Client: The target is the YhcH/YjgK/YiaL family protein from Lacticaseibacillus camelliae, with this sequence: MYYGNVQNQNHSALLPANFADCLTFMKNALTAPVTDGTTAAVNDECVAHYQCYLTKASAEATFESHLKFYDVQFMVRGDELLGIAHTDTLEPAGDYDPDRDLVTYQQPAVATGAVVLHAGDFAIVGPCDAHQPGVALGDPEEVEKIVIKVPVIIQ

The starting minibinder is: SAAVRAAARAVAESPELRRLLLRVAAKNGIDGDHIMDNLRDTVRLYGASDSPESDRYLEVGLRIVERLVAKGSPEEREEYRRLLAAAVARQ

Consultant: Every structure and outcome here comes from computational prediction, with nothing measured in an assay.

Client: Evaluate the effect of Y57E on the binder's affinity for the target.

Consultant: Predicted affinity falls sharply. Y57, in the binder's fourth helix, rests against the target's L54 and P140, and with glutamate there the complex cannot be modelled reliably. A charged side chain is probably a poor cover for that nonpolar patch.

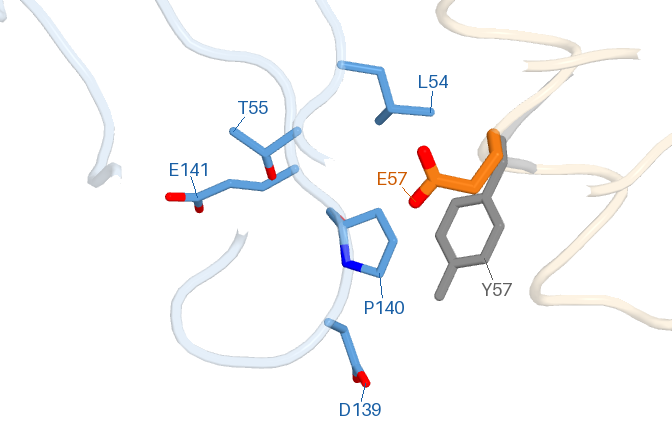
Y57E overlaid on the starting pose near target L54, D139 and P140, with the old side chain gray, the new one orange and target residues blue. Only one of the repeated predictions is pictured each time, with dashes for its possible hydrogen bonds; only those that persist from model to model count as bonds in the text.

Client: So if I introduce H34R, does binding go down?

Consultant: Yes, predicted binding drops steeply. H34, in the binder's third helix, lies against the target's strand residues Q51 and Y53. The arginine version has no dependable placement, perhaps because a long, charged chain fits badly where a compact ring sat.

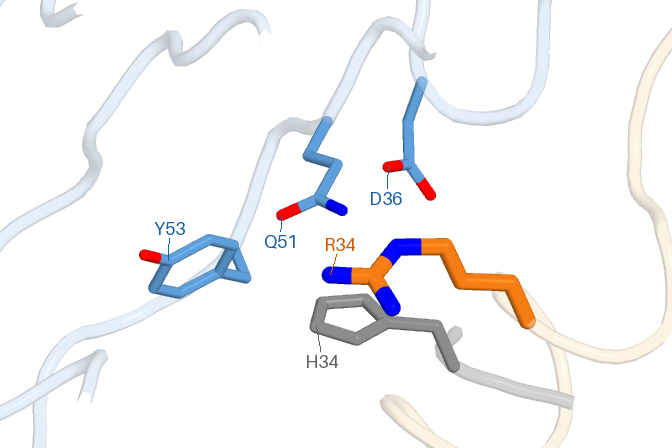
H34R beside target D36, Q51 and Y53.

Client: Identify the impact of D37E+L45F+Y57L on binding strength.

Consultant: Computed binding strength decreases greatly. In the baseline, binder D37 forms a salt bridge with target R100, binder L45 touches target E60, and binder Y57 covers target L54 and P140. The candidate's docking is uncertain, so the blame cannot be divided.

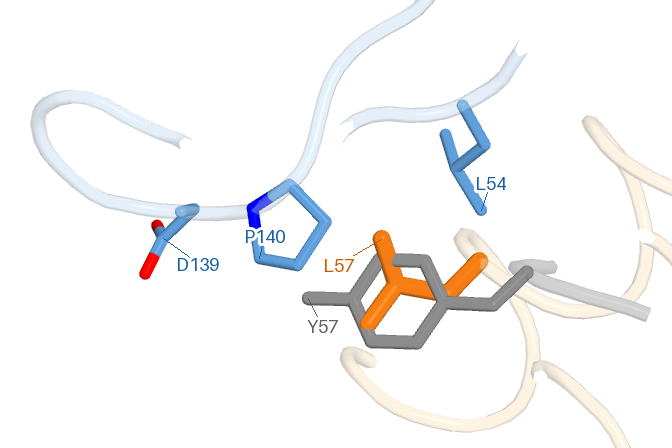
Y57L with target L54, D139 and P140.

Client: Does L45R reduce how well the binder holds the target?

Consultant: Yes, the predicted hold is much reduced. Binder L45, in the third helix, sits against target E60, so arginine might seem to offer a salt bridge. Yet no trustworthy complex emerges, and the contacts do not say why.

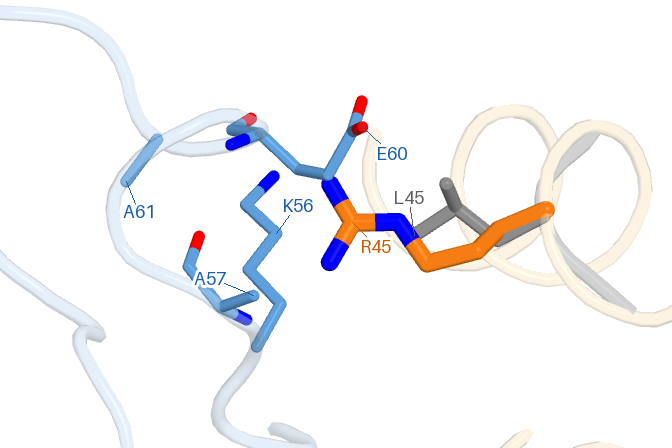
L45R overlaid on the starting pose near target K56, A57, E60 and A61.

Client: How does G29Y+I30N+Y57F affect the thermodynamic favourability of binding?

Consultant: It is predicted to go far down. In a binder loop, G29 grazes target G37, T38 and T39, while I30 leans on G37 and T38. The replacements add bulk and polarity there and remove the hydroxyl from binder Y57. Any of these could account for the unsettled pose.

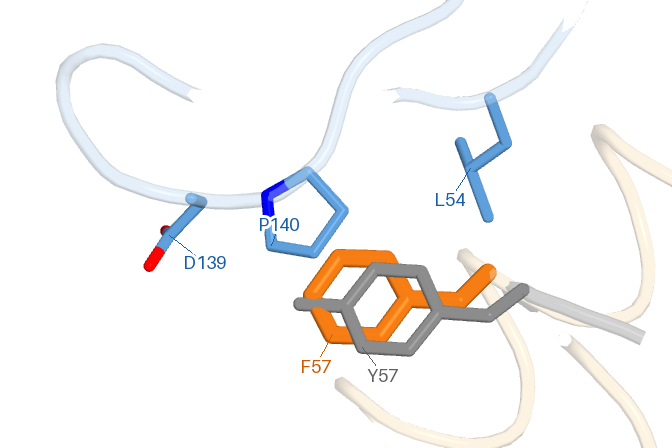
Y57F with target L54, D139 and P140.

Client: Should T42I be considered a downgrade from the baseline?

Consultant: No, it is a predicted upgrade, and it becomes the baseline. T42, in the binder's third helix, only brushes target L54, whereas isoleucine settles against it. Exchanging a hydroxyl for more hydrocarbon probably buries that leucine better.

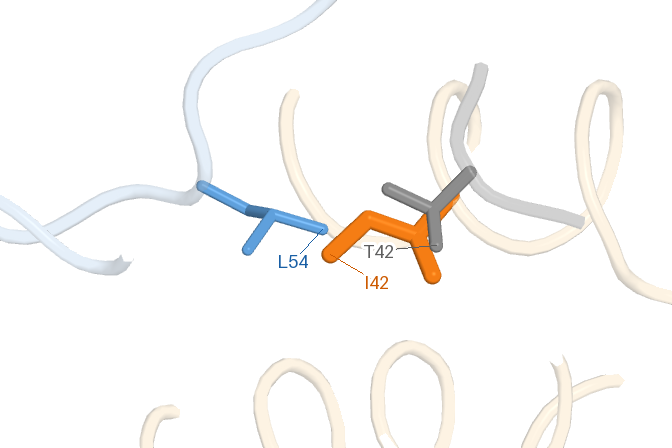
T42I beside target L54.

Client: Evaluate the effect of N38L+R44Q+R67Q on affinity.

Consultant: Predicted affinity decreases heavily, and the binding mode is left in doubt. The binder's N38 lies against the target's Y53, and its R44 and R67 form salt bridges with the target's E60 and E142. Neutralizing the arginines is a plausible cause, though the leucine could also contribute.

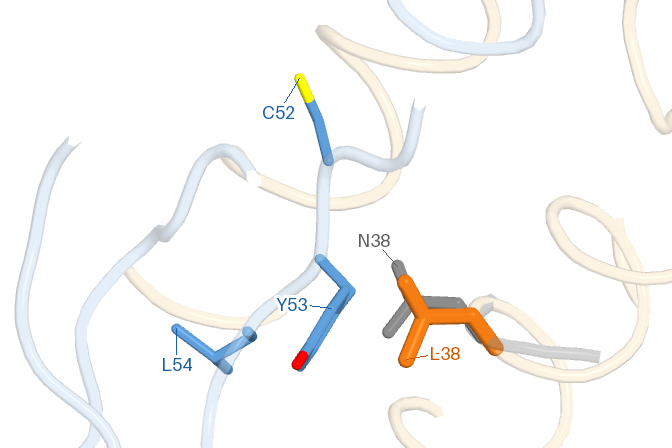
N38L overlaid on the baseline pose near target C52, Y53 and L54.

Client: If I introduce H34R now that the baseline carries T42I, does binding go down?

Consultant: Yes, predicted binding again drops a long way. Binder H34 still touches target Q51, and arginine again leaves the pose unresolved. Better packing at target L54 does not appear to compensate.

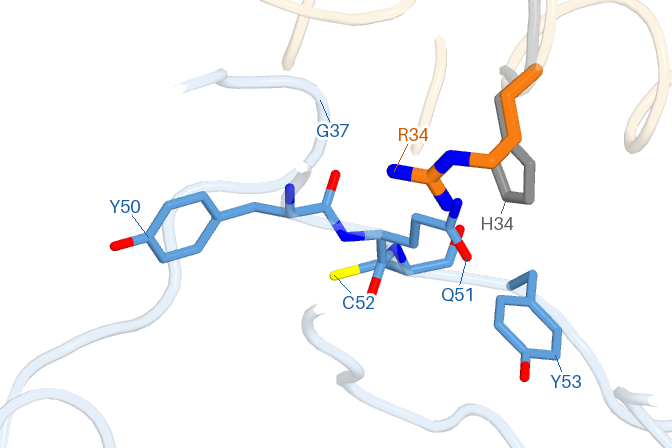
H34R overlaid on the baseline pose near target G37, Q51, C52 and Y53.

Client: Identify the impact of R63Q+R67K+K71E on binding strength.

Consultant: Modelled binding strength decreases severely, with no reliable docking. Along the binder's fourth helix, R63 has no lasting contact in this baseline, R67 pairs with target E142, and K71 skims target T35. Lysine keeps a charge at 67, but the helix becomes less positive overall, which may suit this acidic area poorly.

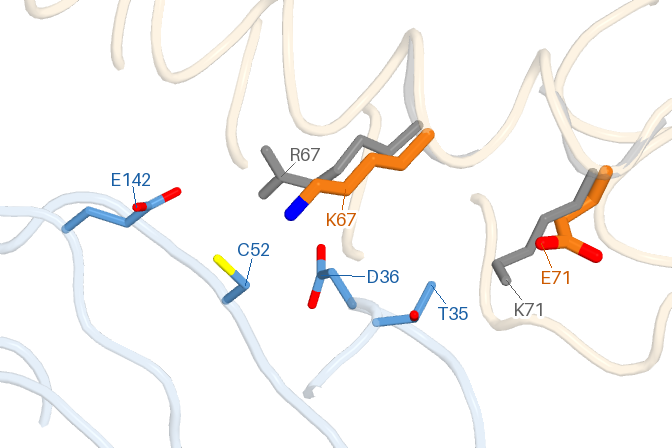
R67K and K71E with target T35, D36, C52 and E142.

Client: Does R44H+L45N+Y46W loosen the binder's hold?

Consultant: Yes, the computed hold is far weaker. Binder R44 pairs with target E60, binder L45 lies against target K56 and E60, and binder Y46 just reaches target L54 and P140. Charge, nonpolar surface and ring size change together, and the pose is too uncertain to tell which matters.

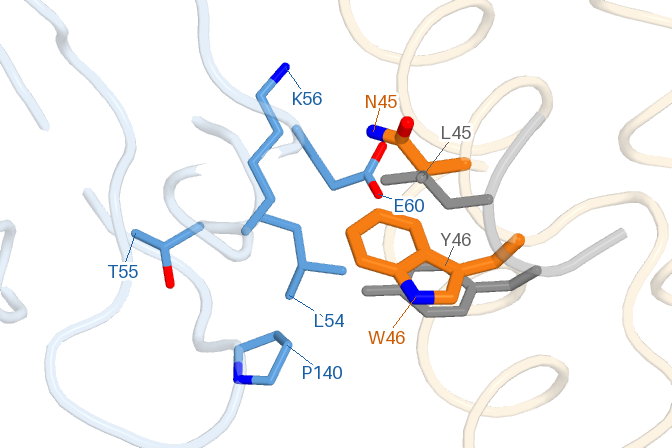
Y46W and L45N with target L54, K56, E60 and P140.

Client: How is the favourability of binding affected by Y57A?

Consultant: It falls greatly in the prediction, and the binder has no clear placement. Alanine removes the ring that covers target L54 and P140 without adding charge. Together with Y57E, this suggests that losing the ring's packing is enough to do the damage.

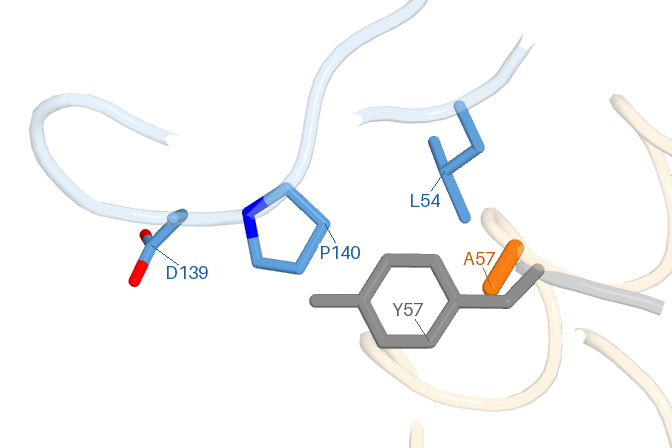
Y57A with target L54, D139 and P140.

Client: Is I42A+R44Q+R67W a downgrade from the baseline?

Consultant: Yes, a large predicted downgrade. It trims the binder isoleucine that meets target L54 and removes the arginines paired with target E60 and E142. No convincing complex remains, and these losses cannot be weighed separately.

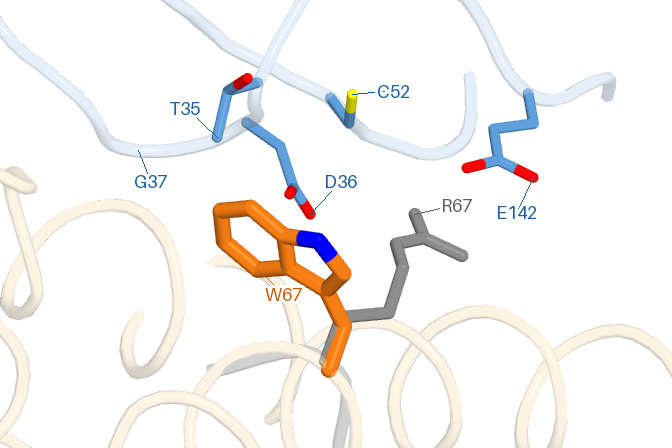
R67W overlaid on the baseline pose near target T35, D36, C52 and E142.

Client: Evaluate the effect of I30N+H34I+I64A on affinity.

Consultant: Expected affinity decreases sharply. Binder I30, H34 and I64 rest on the target's strand residues G37, Q51 and C52, respectively. Making the first polar, reshaping the second and shrinking the third leaves the docking doubtful, possibly through a combined loss of close fit.

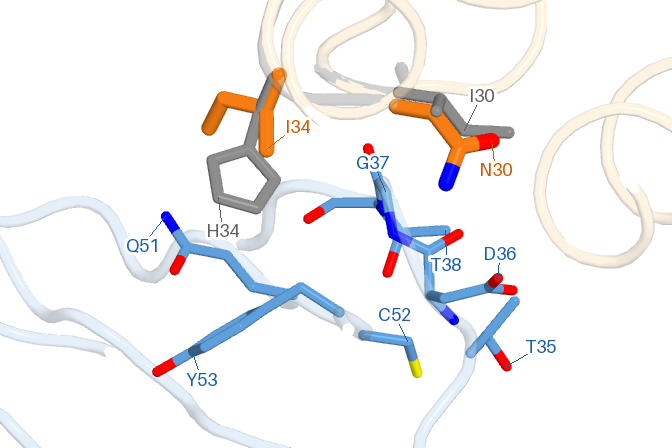
H34I and I30N overlaid on the baseline pose near target G37, T38, Q51 and Y53.

Client: So if I introduce K27E+K71P+A85R, does binding go down?

Consultant: Yes, predicted binding drops. Binder positions 27 and 85, in the second and fifth helices, have no persistent target contact before or after, and proline at 71 loses a faint touch on target T35. Binder R63 and I64 gain contacts with target E142, while binder L45 leaves target K56. Proline may disturb the fourth helix, but the contacts do not establish a cause.

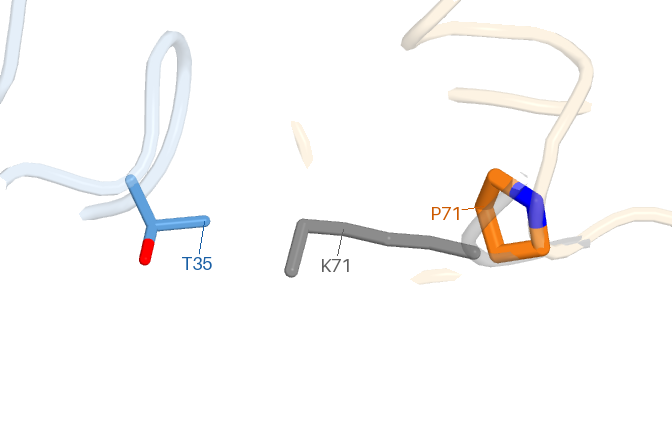
K71P beside target T35.

Client: Identify the impact of Y46E on binding strength.

Consultant: Predicted binding strength decreases. Y46, in the binder's third helix, lightly touches target L54 and P140, and glutamate keeps no regular contact with the target. Even the edge of this nonpolar patch seems to prefer a ring to a negative charge.

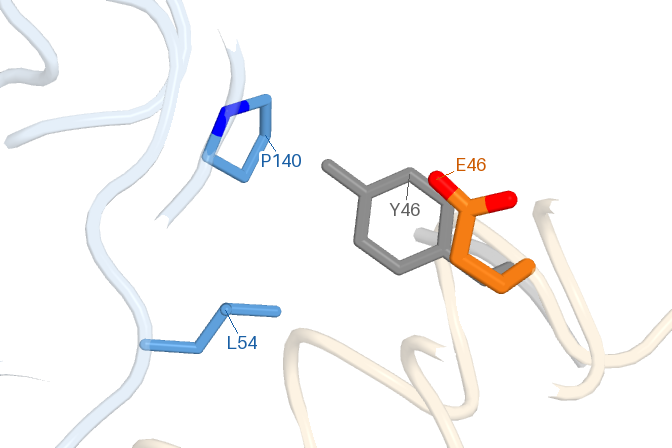
Y46E with target L54 and P140.

Client: Does I35V reduce how well the binder holds on?

Consultant: No, the modelled hold becomes firmer, and this candidate is the new baseline. I35, in the binder's third helix, has no stable target contact, but valine nestles against the target's loop residue D36. Binder H34 and N38 gain hydrogen bonds to D36, and N38 also bonds to the backbone of target C52 while leaving target Y53. The smaller side chain may let helix and loop approach more closely.

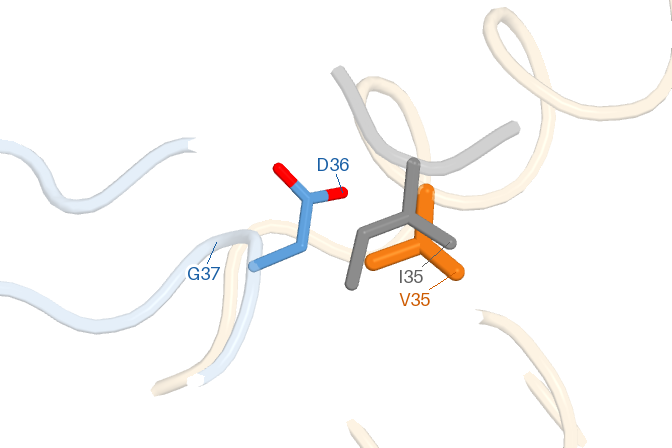
I35V with target D36 and G37.

Client: How does D31S+Y57S+R67Y affect the favourability of binding?

Consultant: It is computed to go far down, with no credible pose. Binder loop residue D31 lies against target G37, and their backbones share a hydrogen bond, which serine could in principle keep. Losing binder Y57's ring over target L54 and P140 fits the earlier results, though losing binder R67's salt bridge to target E142 may matter too.

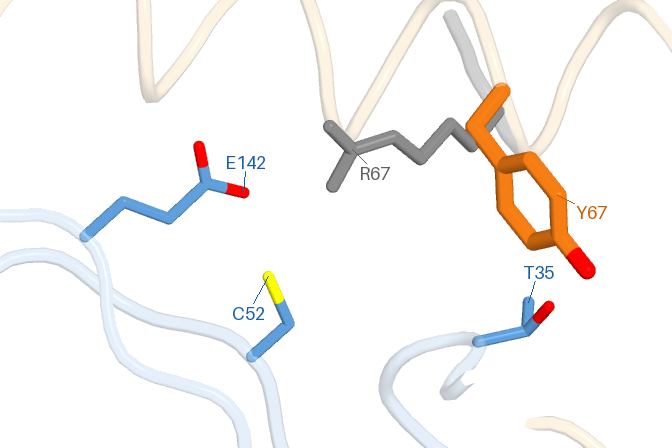
R67Y overlaid on the baseline pose near target T35, C52 and E142.

Client: Should N38Q+L45R+K71R count as a downgrade from the baseline?

Consultant: No, it is a predicted upgrade and is carried forward. Binder Q38 gives up the asparagine's hydrogen bonds to target D36 and C52 and lies against target Y53. Binder R45 stays against target K56, leaves E60, and hydrogen-bonds to the backbone of target L54 and T55. Binder R71 makes fuller contact with target T35.

Elsewhere, binder Y46 settles onto target L54, binder V35's backbone bonds to target D36, and binder R67 bonds to the backbone of target V34. The binder loses R44's salt bridge to target E60, V60's contact with target L54 and I64's with target Y53. No single replacement can take the credit. L45R alone fared very badly in the starting design, so its effect probably depends on its surroundings.

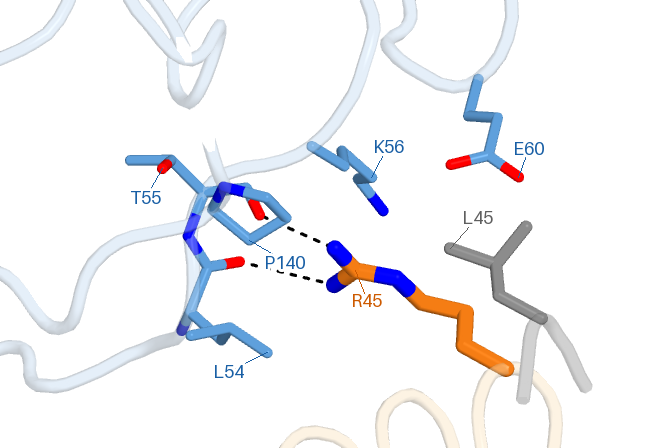
L45R with target L54, T55, K56, E60 and P140.

Client: Which design comes out best, and what does this target want from a binder?

Consultant: The best carries I35V+N38Q+T42I+L45R+K71R. It is predicted to bind far better than the start, with a confidently modelled interface: SAAVRAAARAVAESPELRRLLLRVAAKNGIDGDHVMDQLRDIVRRYGASDSPESDRYLEVGLRIVERLVARGSPEEREEYRRLLAAAVARQ

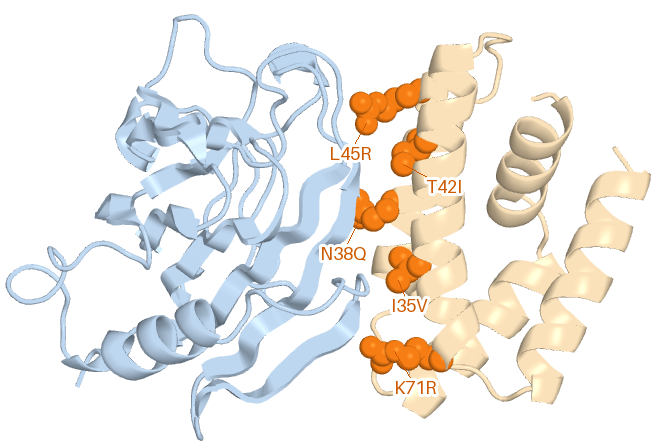
The whole final complex, with the target pale blue, the binder pale orange and side chains that differ from the start as orange spheres.

Consultant: The predictions favor nonpolar cover for the target's L54 and P140, supplied by tyrosine at binder 57, with isoleucine at 42 and tyrosine at 46 also meeting L54. Near target D36 and Q51, they favor histidine at binder 34 and the smaller valine at 35. Those preferences rest on single replacements.

Support for the rest comes from combined replacements or contacts alone. Binder I30 and D31 fit against target G37, binder Q38 against target Y53, and binder I64 against target C52. Charges are matched where binder D41 meets target K56, binder R63 meets target E142, and binder R67 meets target E142 and E144. Arginines at binder 45 and 71 reach the target's loops, though they succeed only in a candidate that also carries Q38.

The predictions argue against removing the ring at binder 57, placing glutamate at 46 or 57, and putting arginine at 34. Every candidate that replaces binder R67 also fares badly, although always with other changes. Like charges remain close between binder R44 and target K56, binder E53 and target D139, and binder R67 and target R77, and whether relieving them would help is unknown.